# Substitutions in a minibinder against flagellar FliJ

The target is the flagellar protein FliJ from Sphingomonadaceae.

Target sequence: MKKILKSRQRILGMRETQLRIATGESAAARGSETNLEQRRDQLKALSVHMHKAGNDCREGRSLHAQLELVERLQRAGDQMETAIGQARQHTARMERQRIAAYQKREMADRLVGRAKTSVEAETDRKLSEQPRALPRRAMERSA

Starting binder sequence: MKKEKKIKKLKELLAIIKLAIDVLKSEIKAIKFNKKVSKNSNSKSSKTLKKIIKDLKELKKDFEEFYKEKKKRLKELEKEE

Predicted structure:
């Protein structure tokens, strides 16, 4: 009984550690996803501002170079969608792992509780069955 | 008057180019961090992110060169009467 309780308490501790790690990994994945989305938005807004400023400041060959750079900014923004998509998939994986770790911790916690209840019941049964000075008088009383 | 308007517009362009350089630098950092955090061992996904980083670094370098060119032009305009 007490060996089983100790074993289950050890497993619970391991599950708690695994849940903390998975929670941190999920939070980091979400933070990375959000950061990429913010940078994409900044890059796209910048390409618009750059294009408008170029149209207002037309100077021949220099304008051609500027428009080429604006085009490359726009393509870079589109490439960010690929990186964001990968970050979203990773976030989903980490969240599934966190939920699984939470469920395992919950199961281990219930098993510890059952083992504690079994240990308490065994202890109570042994105390009620053991002879002692008062229990012998109690047995005579009940007889 | 017309010259002063050109100077003003060129200063506005230079500010935008400098902001572009800063944004590109931050973007490169964000993608590098995402690559590290994802622990994605997929060869195709990792190769794609490396290409994006390379393209952004080249673009940032070209913006830095463009900034220098426009800054030089601004100094020339400011020296003219």
């Amino acid at each position: 009984m007490k060996k089983i309780l100790k074993s289950r308490q050890r497993i619970l501790g391991m599950r708690e550690t695994q849940l903390r790690i998975a929670t941190g990994e999920s939070a980091a994945a979400r933070g990375s996803e959000t950061n990429l989305e913010q940078r994409r938005d900044q890059l796209k807004a910048l390409s618009v501002h750059m294009h408008k400023a170029g149209n207002d400041c037309r100077e021949g060959r220099s304008l051609h170079a500027q428009l080429e750079l604006v085009e490359r900014l726009q393509r870079a923004g589109d490439q960010m969608e690929t990186a964001i998509g990968q970050a979203r998939q990773h976030t989903a994986r980490m969240e599934r792992q966190r939920i699984a770790a939470y469920q395992k911790r919950e199961m281990a916690d219930r098993l510890v509780g059952r083992a504690k209840t079994s240990v308490e019941a065994e202890t109570d049964r042994k105390l009620s069955e053991q002879p002692r000075a008062l229990p012998r008088r109690a047995m005579e009383r009940s007889a | 008057m017309k010259k002063e308007k050109k100077i003003k517009k060129l200063k506005e362009l230079l500010a935008i180019i400098k902001l572009a350089i800063d944004v590109l630098k931050s973007e490169i950092k964000a993608i590098k961090f995402n690559k590290k955090v994802s622990k994605n061992s997929n060869s195709k996904s990792s190769k794609t992110l490396k290409k994006i980083i390379k393209d952004l670094k080249e673009l940032k370098k070209d913006f830095e060169e463009f900034y220098k060119e426009k800054k030089k032009r601004l100094k020339e305009l400011e020296k003219e009467e």

All structures and changes in binding described here are computational predictions, not measurements.

## 1. K9P + E27K

In binder helix 1, Lys9 forms a salt bridge with target Asp56, and Glu27 rests against target Arg39 and Met80. Replacing both gives a large predicted loss, and the starting design remains the incumbent. The variant cannot be placed reliably on the target. Proline may distort the helix and lysine may repel target Arg39, but the two effects cannot be separated.

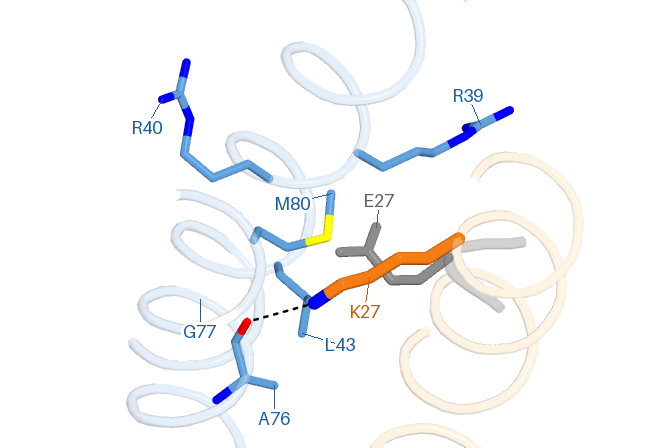
E27K near target Arg39, Leu43 and Met80, with the old side chain in gray, the new one in orange and target residues in blue. Throughout, dashed lines are the polar contacts of just the one model drawn; the text counts only contacts that most of the models share.

## 2. L13I + K70Y

Binder Leu13, in helix 1, contacts target Gln66, while Lys70, in helix 2, hydrogen-bonds to target Ser62. Predicted affinity decreases sharply, and neither substitution is kept. Both new side chains only graze the target, and binder Leu24 loses contact with target Leu73. Binder Arg73 takes over the bond to Ser62, so looser packing may matter more than that bond.

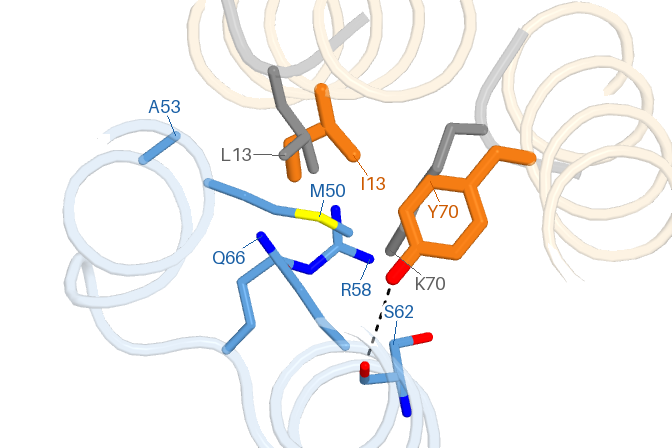
L13I + K70Y with target Met50, Ser62 and Gln66.

## 3. R73P

Proline replaces binder Arg73, which lies late in helix 2 and forms a salt bridge with target Glu59. Predicted affinity is essentially unchanged, and the incumbent stays. Pro73 makes no lasting contact; elsewhere, binder Val37 meets target His90 and binder Leu24 leaves target Leu73. The salt bridge appears dispensable, and proline may be tolerated because little of the helix follows it.

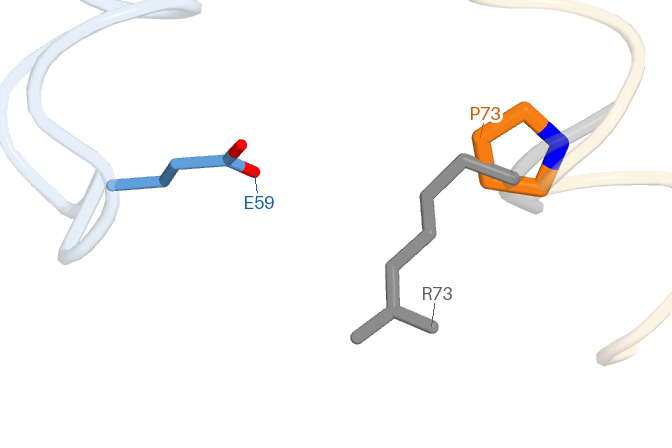
R73P with target Glu59.

## 4. I16L + L49I

Binder Ile16 in helix 1 lies against target His49 and Met50, and binder Leu49 in helix 2 against target Ala83. Exchanging each for its isomer brings no appreciable predicted change, so the variant is set aside. Both positions keep their partners, although binder Leu13 loses target Gln66 and binder Phe66 loses target Met50. Hydrophobic bulk seems to count for more here than the position of the branch.

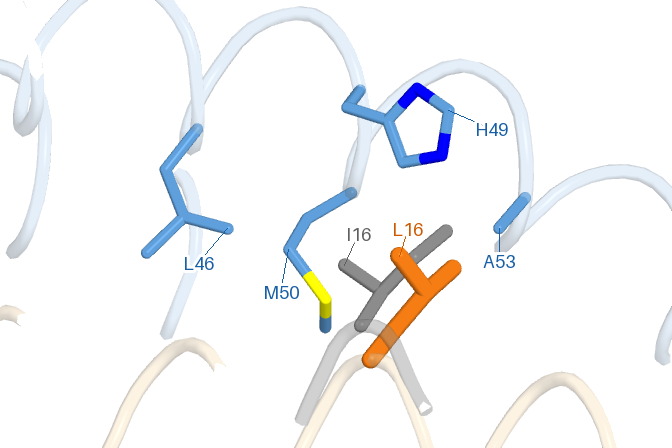
I16L among target Leu46, His49, Met50 and Ala53.

## 5. A20G + L24Y

Midway along binder helix 1, Ala20 touches target Leu46 and Leu24 touches target Leu73. The paired substitution produces a large predicted loss and is discarded. No dependable binding arrangement emerges. Glycine could weaken the helix and remove a small packing surface, while tyrosine could be too bulky or polar for this leucine-rich patch; either might suffice.

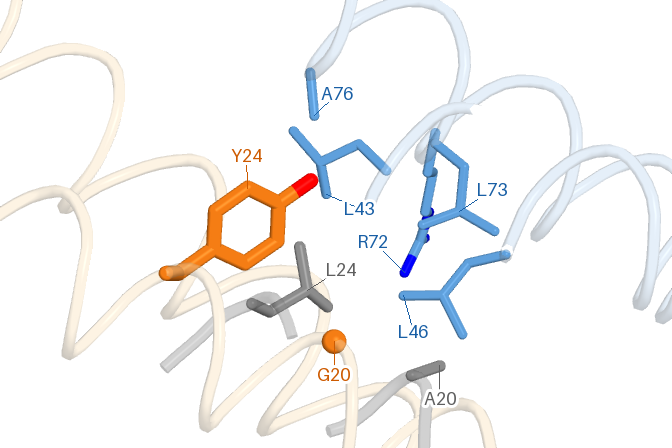
A20G + L24Y with target Leu43, Leu46 and Leu73.

## 6. E58I + D62N

This variant neutralizes two acids in binder helix 2: Glu58, which only brushes target Arg72, and Asp62, which forms a salt bridge with it. The predicted loss is large, leaving the incumbent in place. The modelled complex is too uncertain to assign new contacts. Negative charge near Arg72 probably matters, and Asp62 is its closer partner, but neither substitution is tested alone.

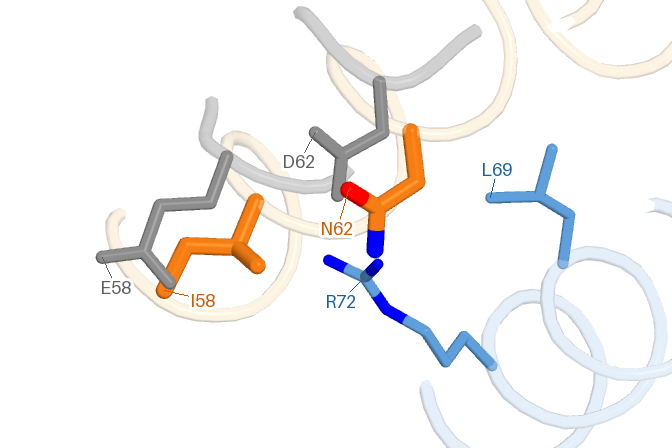
E58I + D62N near target Leu69 and Arg72, with the variant superimposed on the earlier design's pose.

## 7. N34L

Binder Asn34, in helix 1, hydrogen-bonds to target Ser32 and contacts target Leu36. With leucine in its place, predicted affinity increases, and the variant becomes the incumbent.

Leu34 takes different partners, target Gln86 and Ala87. Binder Ala30, Ile31 and Val37 gain contacts with target Leu36, Ala83 and His90, respectively, while binder Leu24 and Ser38 lose theirs with target Leu73 and His90. A nonpolar, helix-favoring side chain plausibly seats this segment well enough to outweigh the lost hydrogen bond.

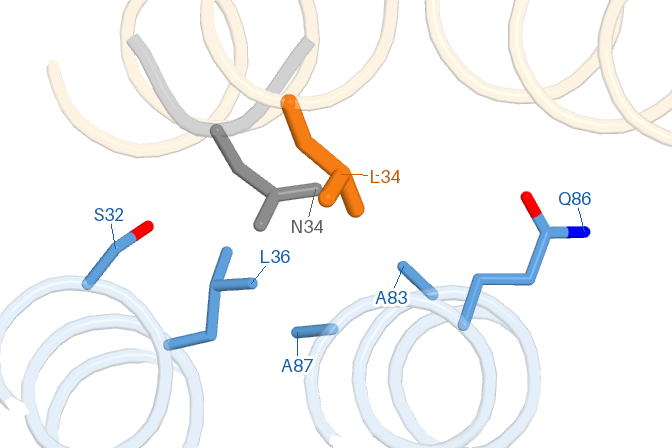
N34L with target Ser32, Leu36, Gln86 and Ala87.

## 8. S41E

Glutamate replaces Ser41, which sits at the end of binder helix 1 without a consistent target partner. Predicted affinity holds level, and the substitution is not adopted here. Glu41 reaches target His90 and Arg93, making a hydrogen bond to the first and a salt bridge to the second. These contacts do not explain the neutral result, though exposed polar pairs often do little more than repay the cost of displacing water.

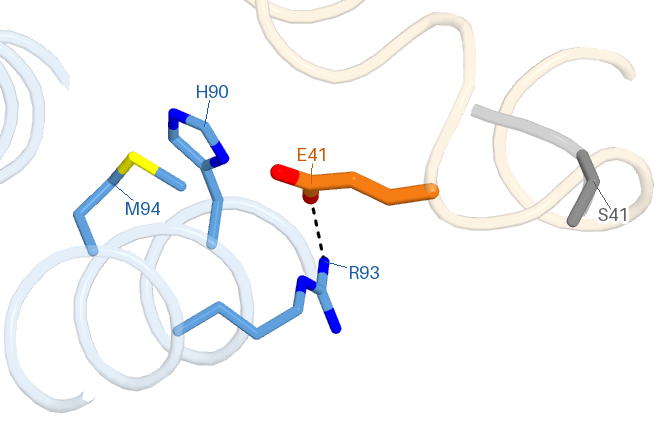
S41E near target His90, Arg93 and Met94, with the old binder superimposed on the new pose.

## 9. L34R + L56F

Binder Leu34 sits against target Gln86 and Ala87, while binder Leu56, in helix 2, scarcely reaches target Ala76. Changing both results in a predicted loss, and the incumbent is retained.

Arg34 hydrogen-bonds to target Ser32 and Asn35 and touches Leu36, much as the original asparagine engages that helix. Phe56 meets target Leu43, Ala76 and Met80, but binder Val23 and Leu24 lose Leu43, and binder Glu27 loses Met80. Despite added contacts around target Leu46 and Met50, removal of Leu34 or crowding by the ring may be costly.

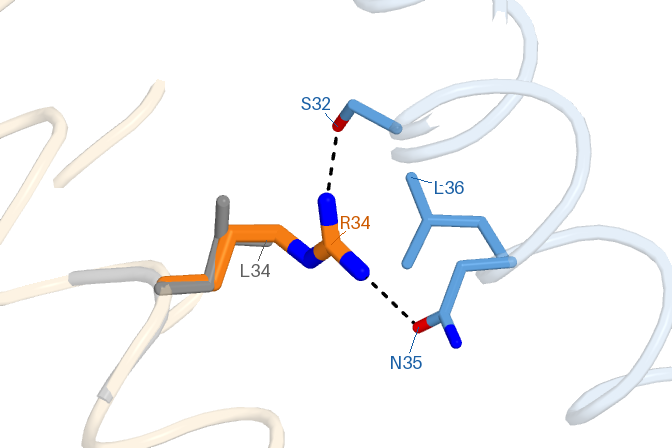
L34R near target Ser32, Asn35 and Leu36, with the old binder superimposed on the new pose.

## 10. L34A + L59F

Here binder Leu34, the partner of target Gln86 and Ala87, shrinks, while Leu59 in helix 2, which contacts target Arg72 and Leu73, grows. Predicted affinity decreases greatly, and the pair is dropped.

Ala34 only skims target Ser32 and Leu36, and neighboring binder Ala30 and Ile31 lose the contacts gained in variant 7. Phe59 keeps target Arg72 but trades Leu73 for Ala76. New contacts with target Gln86 and His90 apparently cannot offset disturbed packing at one or both sites.

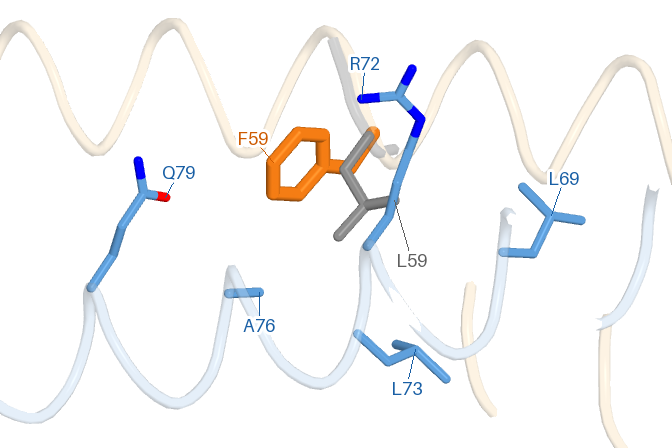
L59F with target Arg72, Leu73 and Ala76.

## 11. A30N + S41E

In binder helix 1, Ala30 touches target Leu36, and Ser41 has no stable partner. Together the substitutions give a predicted gain, and both join N34L in the incumbent.

Asn30 stays against Leu36, Glu41 again bonds with target His90 and Arg93, and binder Ser26 acquires a hydrogen bond to target Arg39. Because S41E alone is neutral on the same background, the gain seems to need Asn30, either by itself or in concert with Glu41.

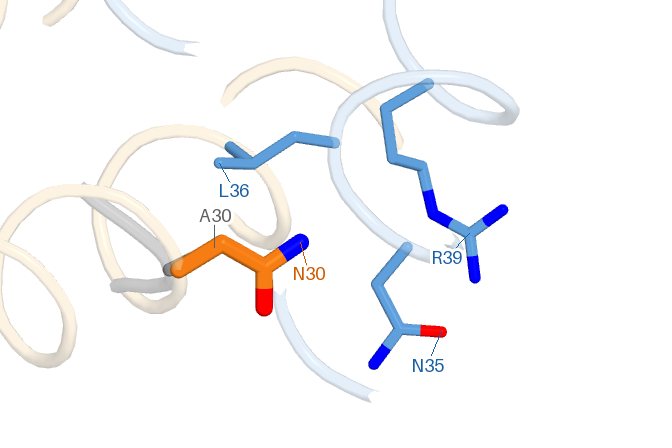
A30N with target Asn35, Leu36 and Arg39.

## 12. K9R + S45T

Two conservative substitutions affect binder Lys9, against target Asp56, and binder Ser45 in helix 2, against target Gln86. There is no clear predicted gain or loss, and the incumbent stands. Arg9 hydrogen-bonds to the Asp56 backbone and Thr45 to Gln86. These additions may be cancelled out as binder Glu41 loses its bond to target His90 and binder Leu49 parts from Gln86.

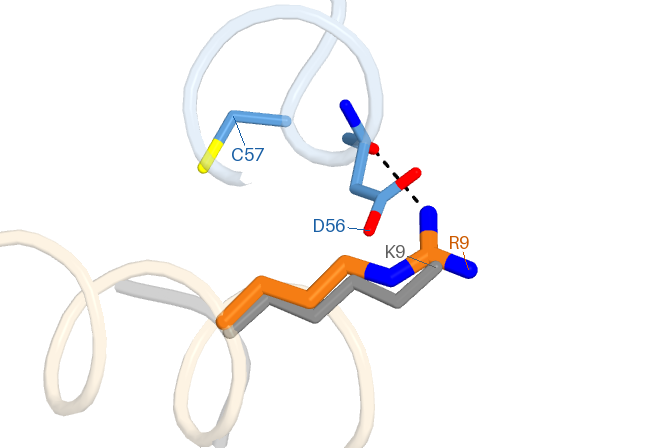
K9R with target Asp56 and Cys57.

## 13. I31M + S38W

In binder helix 1, Ile31 contacts target Met80 and Ala83, and Ser38 lightly touches target His90. Predicted affinity decreases on replacing them, so the variant is not kept. Met31 additionally reaches target Leu36, and Trp38 spreads over target Gln86, Ala87 and His90. However, binder Leu34 exchanges Ala87 for Leu36, and binder Asn30 and Phe33 lose target Leu36 and Ser32. The new side chains may displace neighbors that already fit.

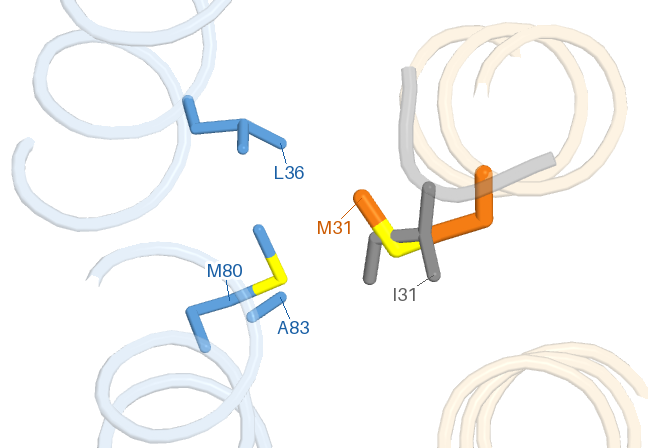
I31M with target Leu36, Met80 and Ala83.

## 14. V37A

Binder Val37, which lies against target His90 from helix 1, is shortened to alanine. The prediction is about the same, and the incumbent keeps valine. Ala37 hardly reaches His90, but binder Leu34 now contacts it, which may compensate for the missing methyl groups.

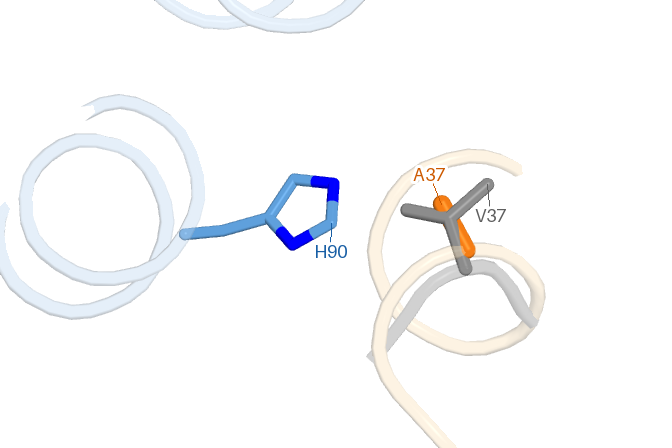
V37A with target His90.

## 15. L10F + I17L

Early in binder helix 1, Leu10 and Ile17 make only marginal contact with target Cys57 and Met50, respectively. Their replacement leaves predicted affinity much as it was, and neither is carried forward. Phe10 rests on target Cys57 and Glu59, Leu17 on target Met50, and binder Leu24 on target Leu73. The contacts do not reveal why this extra packing brings no benefit.

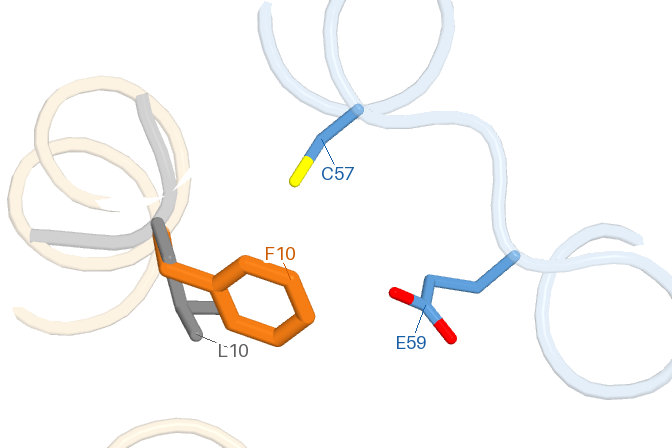
L10F with target Cys57 and Glu59.

## 16. I16V

Valine removes one carbon from binder Ile16, the neighbor of target His49 and Met50. The predicted effect is neutral, and isoleucine stays. Val16 preserves both contacts. Together with variant 4, this suggests that the site accepts several aliphatic shapes.

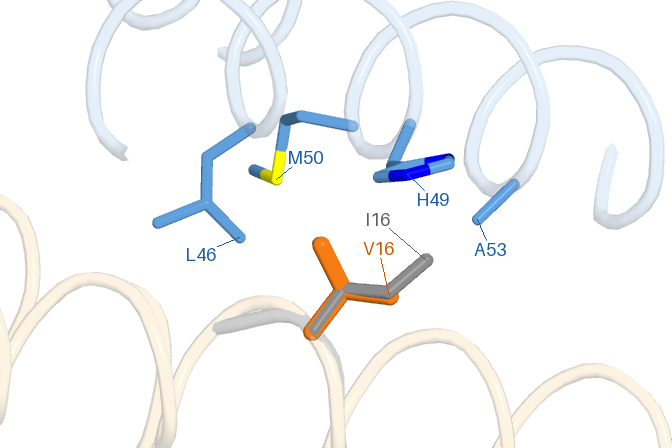
I16V among target Leu46, His49, Met50 and Ala53.

## 17. F33Y + R73Q

Binder Phe33 in helix 1 covers target Ser32, and binder Arg73 pairs with target Glu59. Predicted affinity shows no real change, so the incumbent continues. Tyr33 keeps the ring contact, Gln73 only brushes Glu59, and binder Leu13 picks up target Gln66. As with proline at binder position 73, giving up this salt bridge appears to cost little.

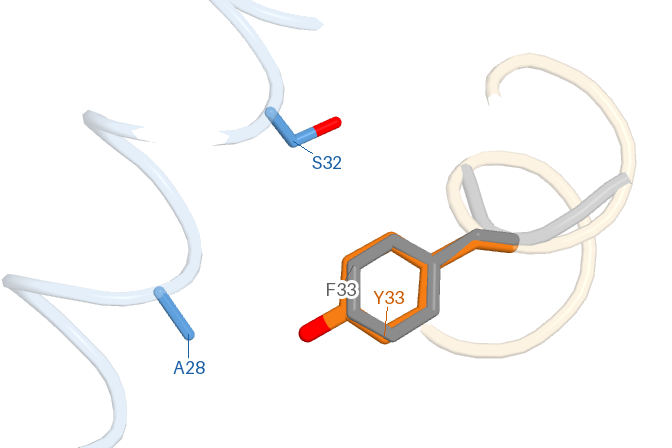
F33Y with target Ala28 and Ser32.

## 18. S26L + E27S

In binder helix 1, Ser26 hydrogen-bonds to target Arg39, and Glu27 contacts target Arg39 and Met80. The variant yields a predicted gain and becomes the incumbent.

Leu26 now lies against Arg39, Ser27 retains both partners, and binder Asn30 supplies the hydrogen bond to Arg39. Leucine may cover the arginine's aliphatic stem while asparagine satisfies its polar tip, although neither substitution can be credited alone. An acid at binder position 27 appears unnecessary, so its removal is unlikely by itself to explain variant 1.

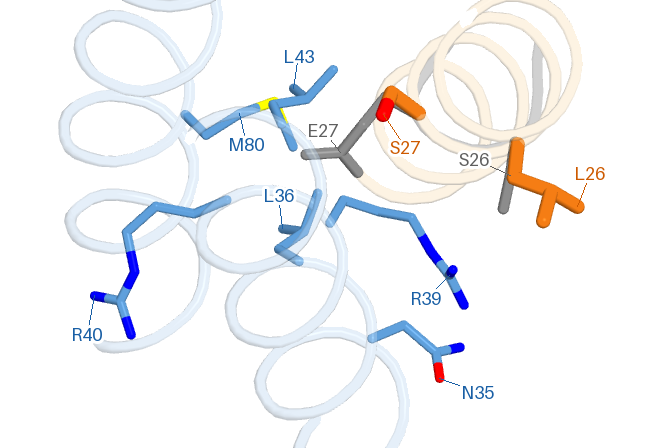
S26L + E27S with target Leu36, Arg39, Leu43 and Met80.

## Final design and interface preferences

Variant 18 is the best design overall, carrying S26L + E27S + A30N + N34L + S41E for a large predicted gain over the start.

Final binder sequence: MKKEKKIKKLKELLAIIKLAIDVLKLSIKNIKFLKKVSKNENSKSSKTLKKIIKDLKELKKDFEEFYKEKKKRLKELEKEE

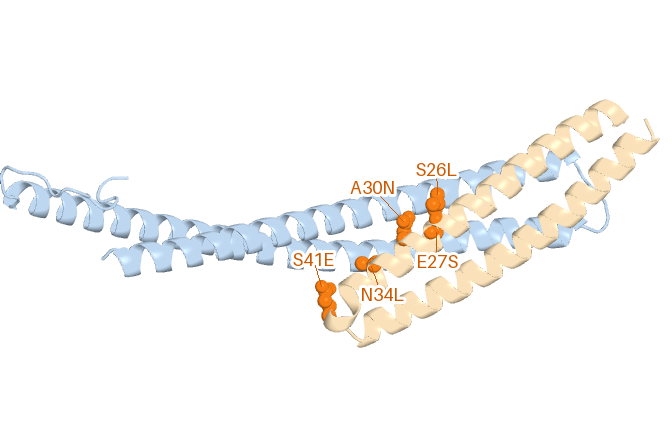
The final complex, with the target in pale blue, the binder in pale orange and side chains that differ from the start as orange spheres.

The predictions favor two binder helices presenting a long hydrophobic face. Binder Ile16, Leu19, Val23 and Leu24 cover target Leu43, Leu46 and Met50, while binder Leu59, Phe63 and Phe66 cover target Met50, Leu69 and Leu73. Binder Ile31, Leu49 and Ile52 extend this face to the target segment from Gln79 to Gln86. Many of these roles rest on modelled contacts alone. The best-isolated preference is for leucine at binder position 34, facing target Gln86 and Ala87.

Around target Arg39, the favored binder combination is a nonpolar Leu26, a small Ser27 and a hydrogen-bonding Asn30. The predictions also support keeping negative charge near target Arg72, probably through binder Asp62. Salt bridges from binder positions 41 and 73 seem to matter little by themselves, and binder positions 16, 33, 37 and 49 tolerate conservative changes.

The features to avoid are inferred from paired substitutions and remain tentative. The predictions disfavor variants with proline or glycine within binder helix 1, lysine facing target Arg39, arginine or alanine in place of binder Leu34, or new aromatic bulk at binder positions 24, 38, 56, 59 or 70. Overall, they favor moderately sized side chains that preserve their neighbors' packing over larger ones that simply touch more of the target.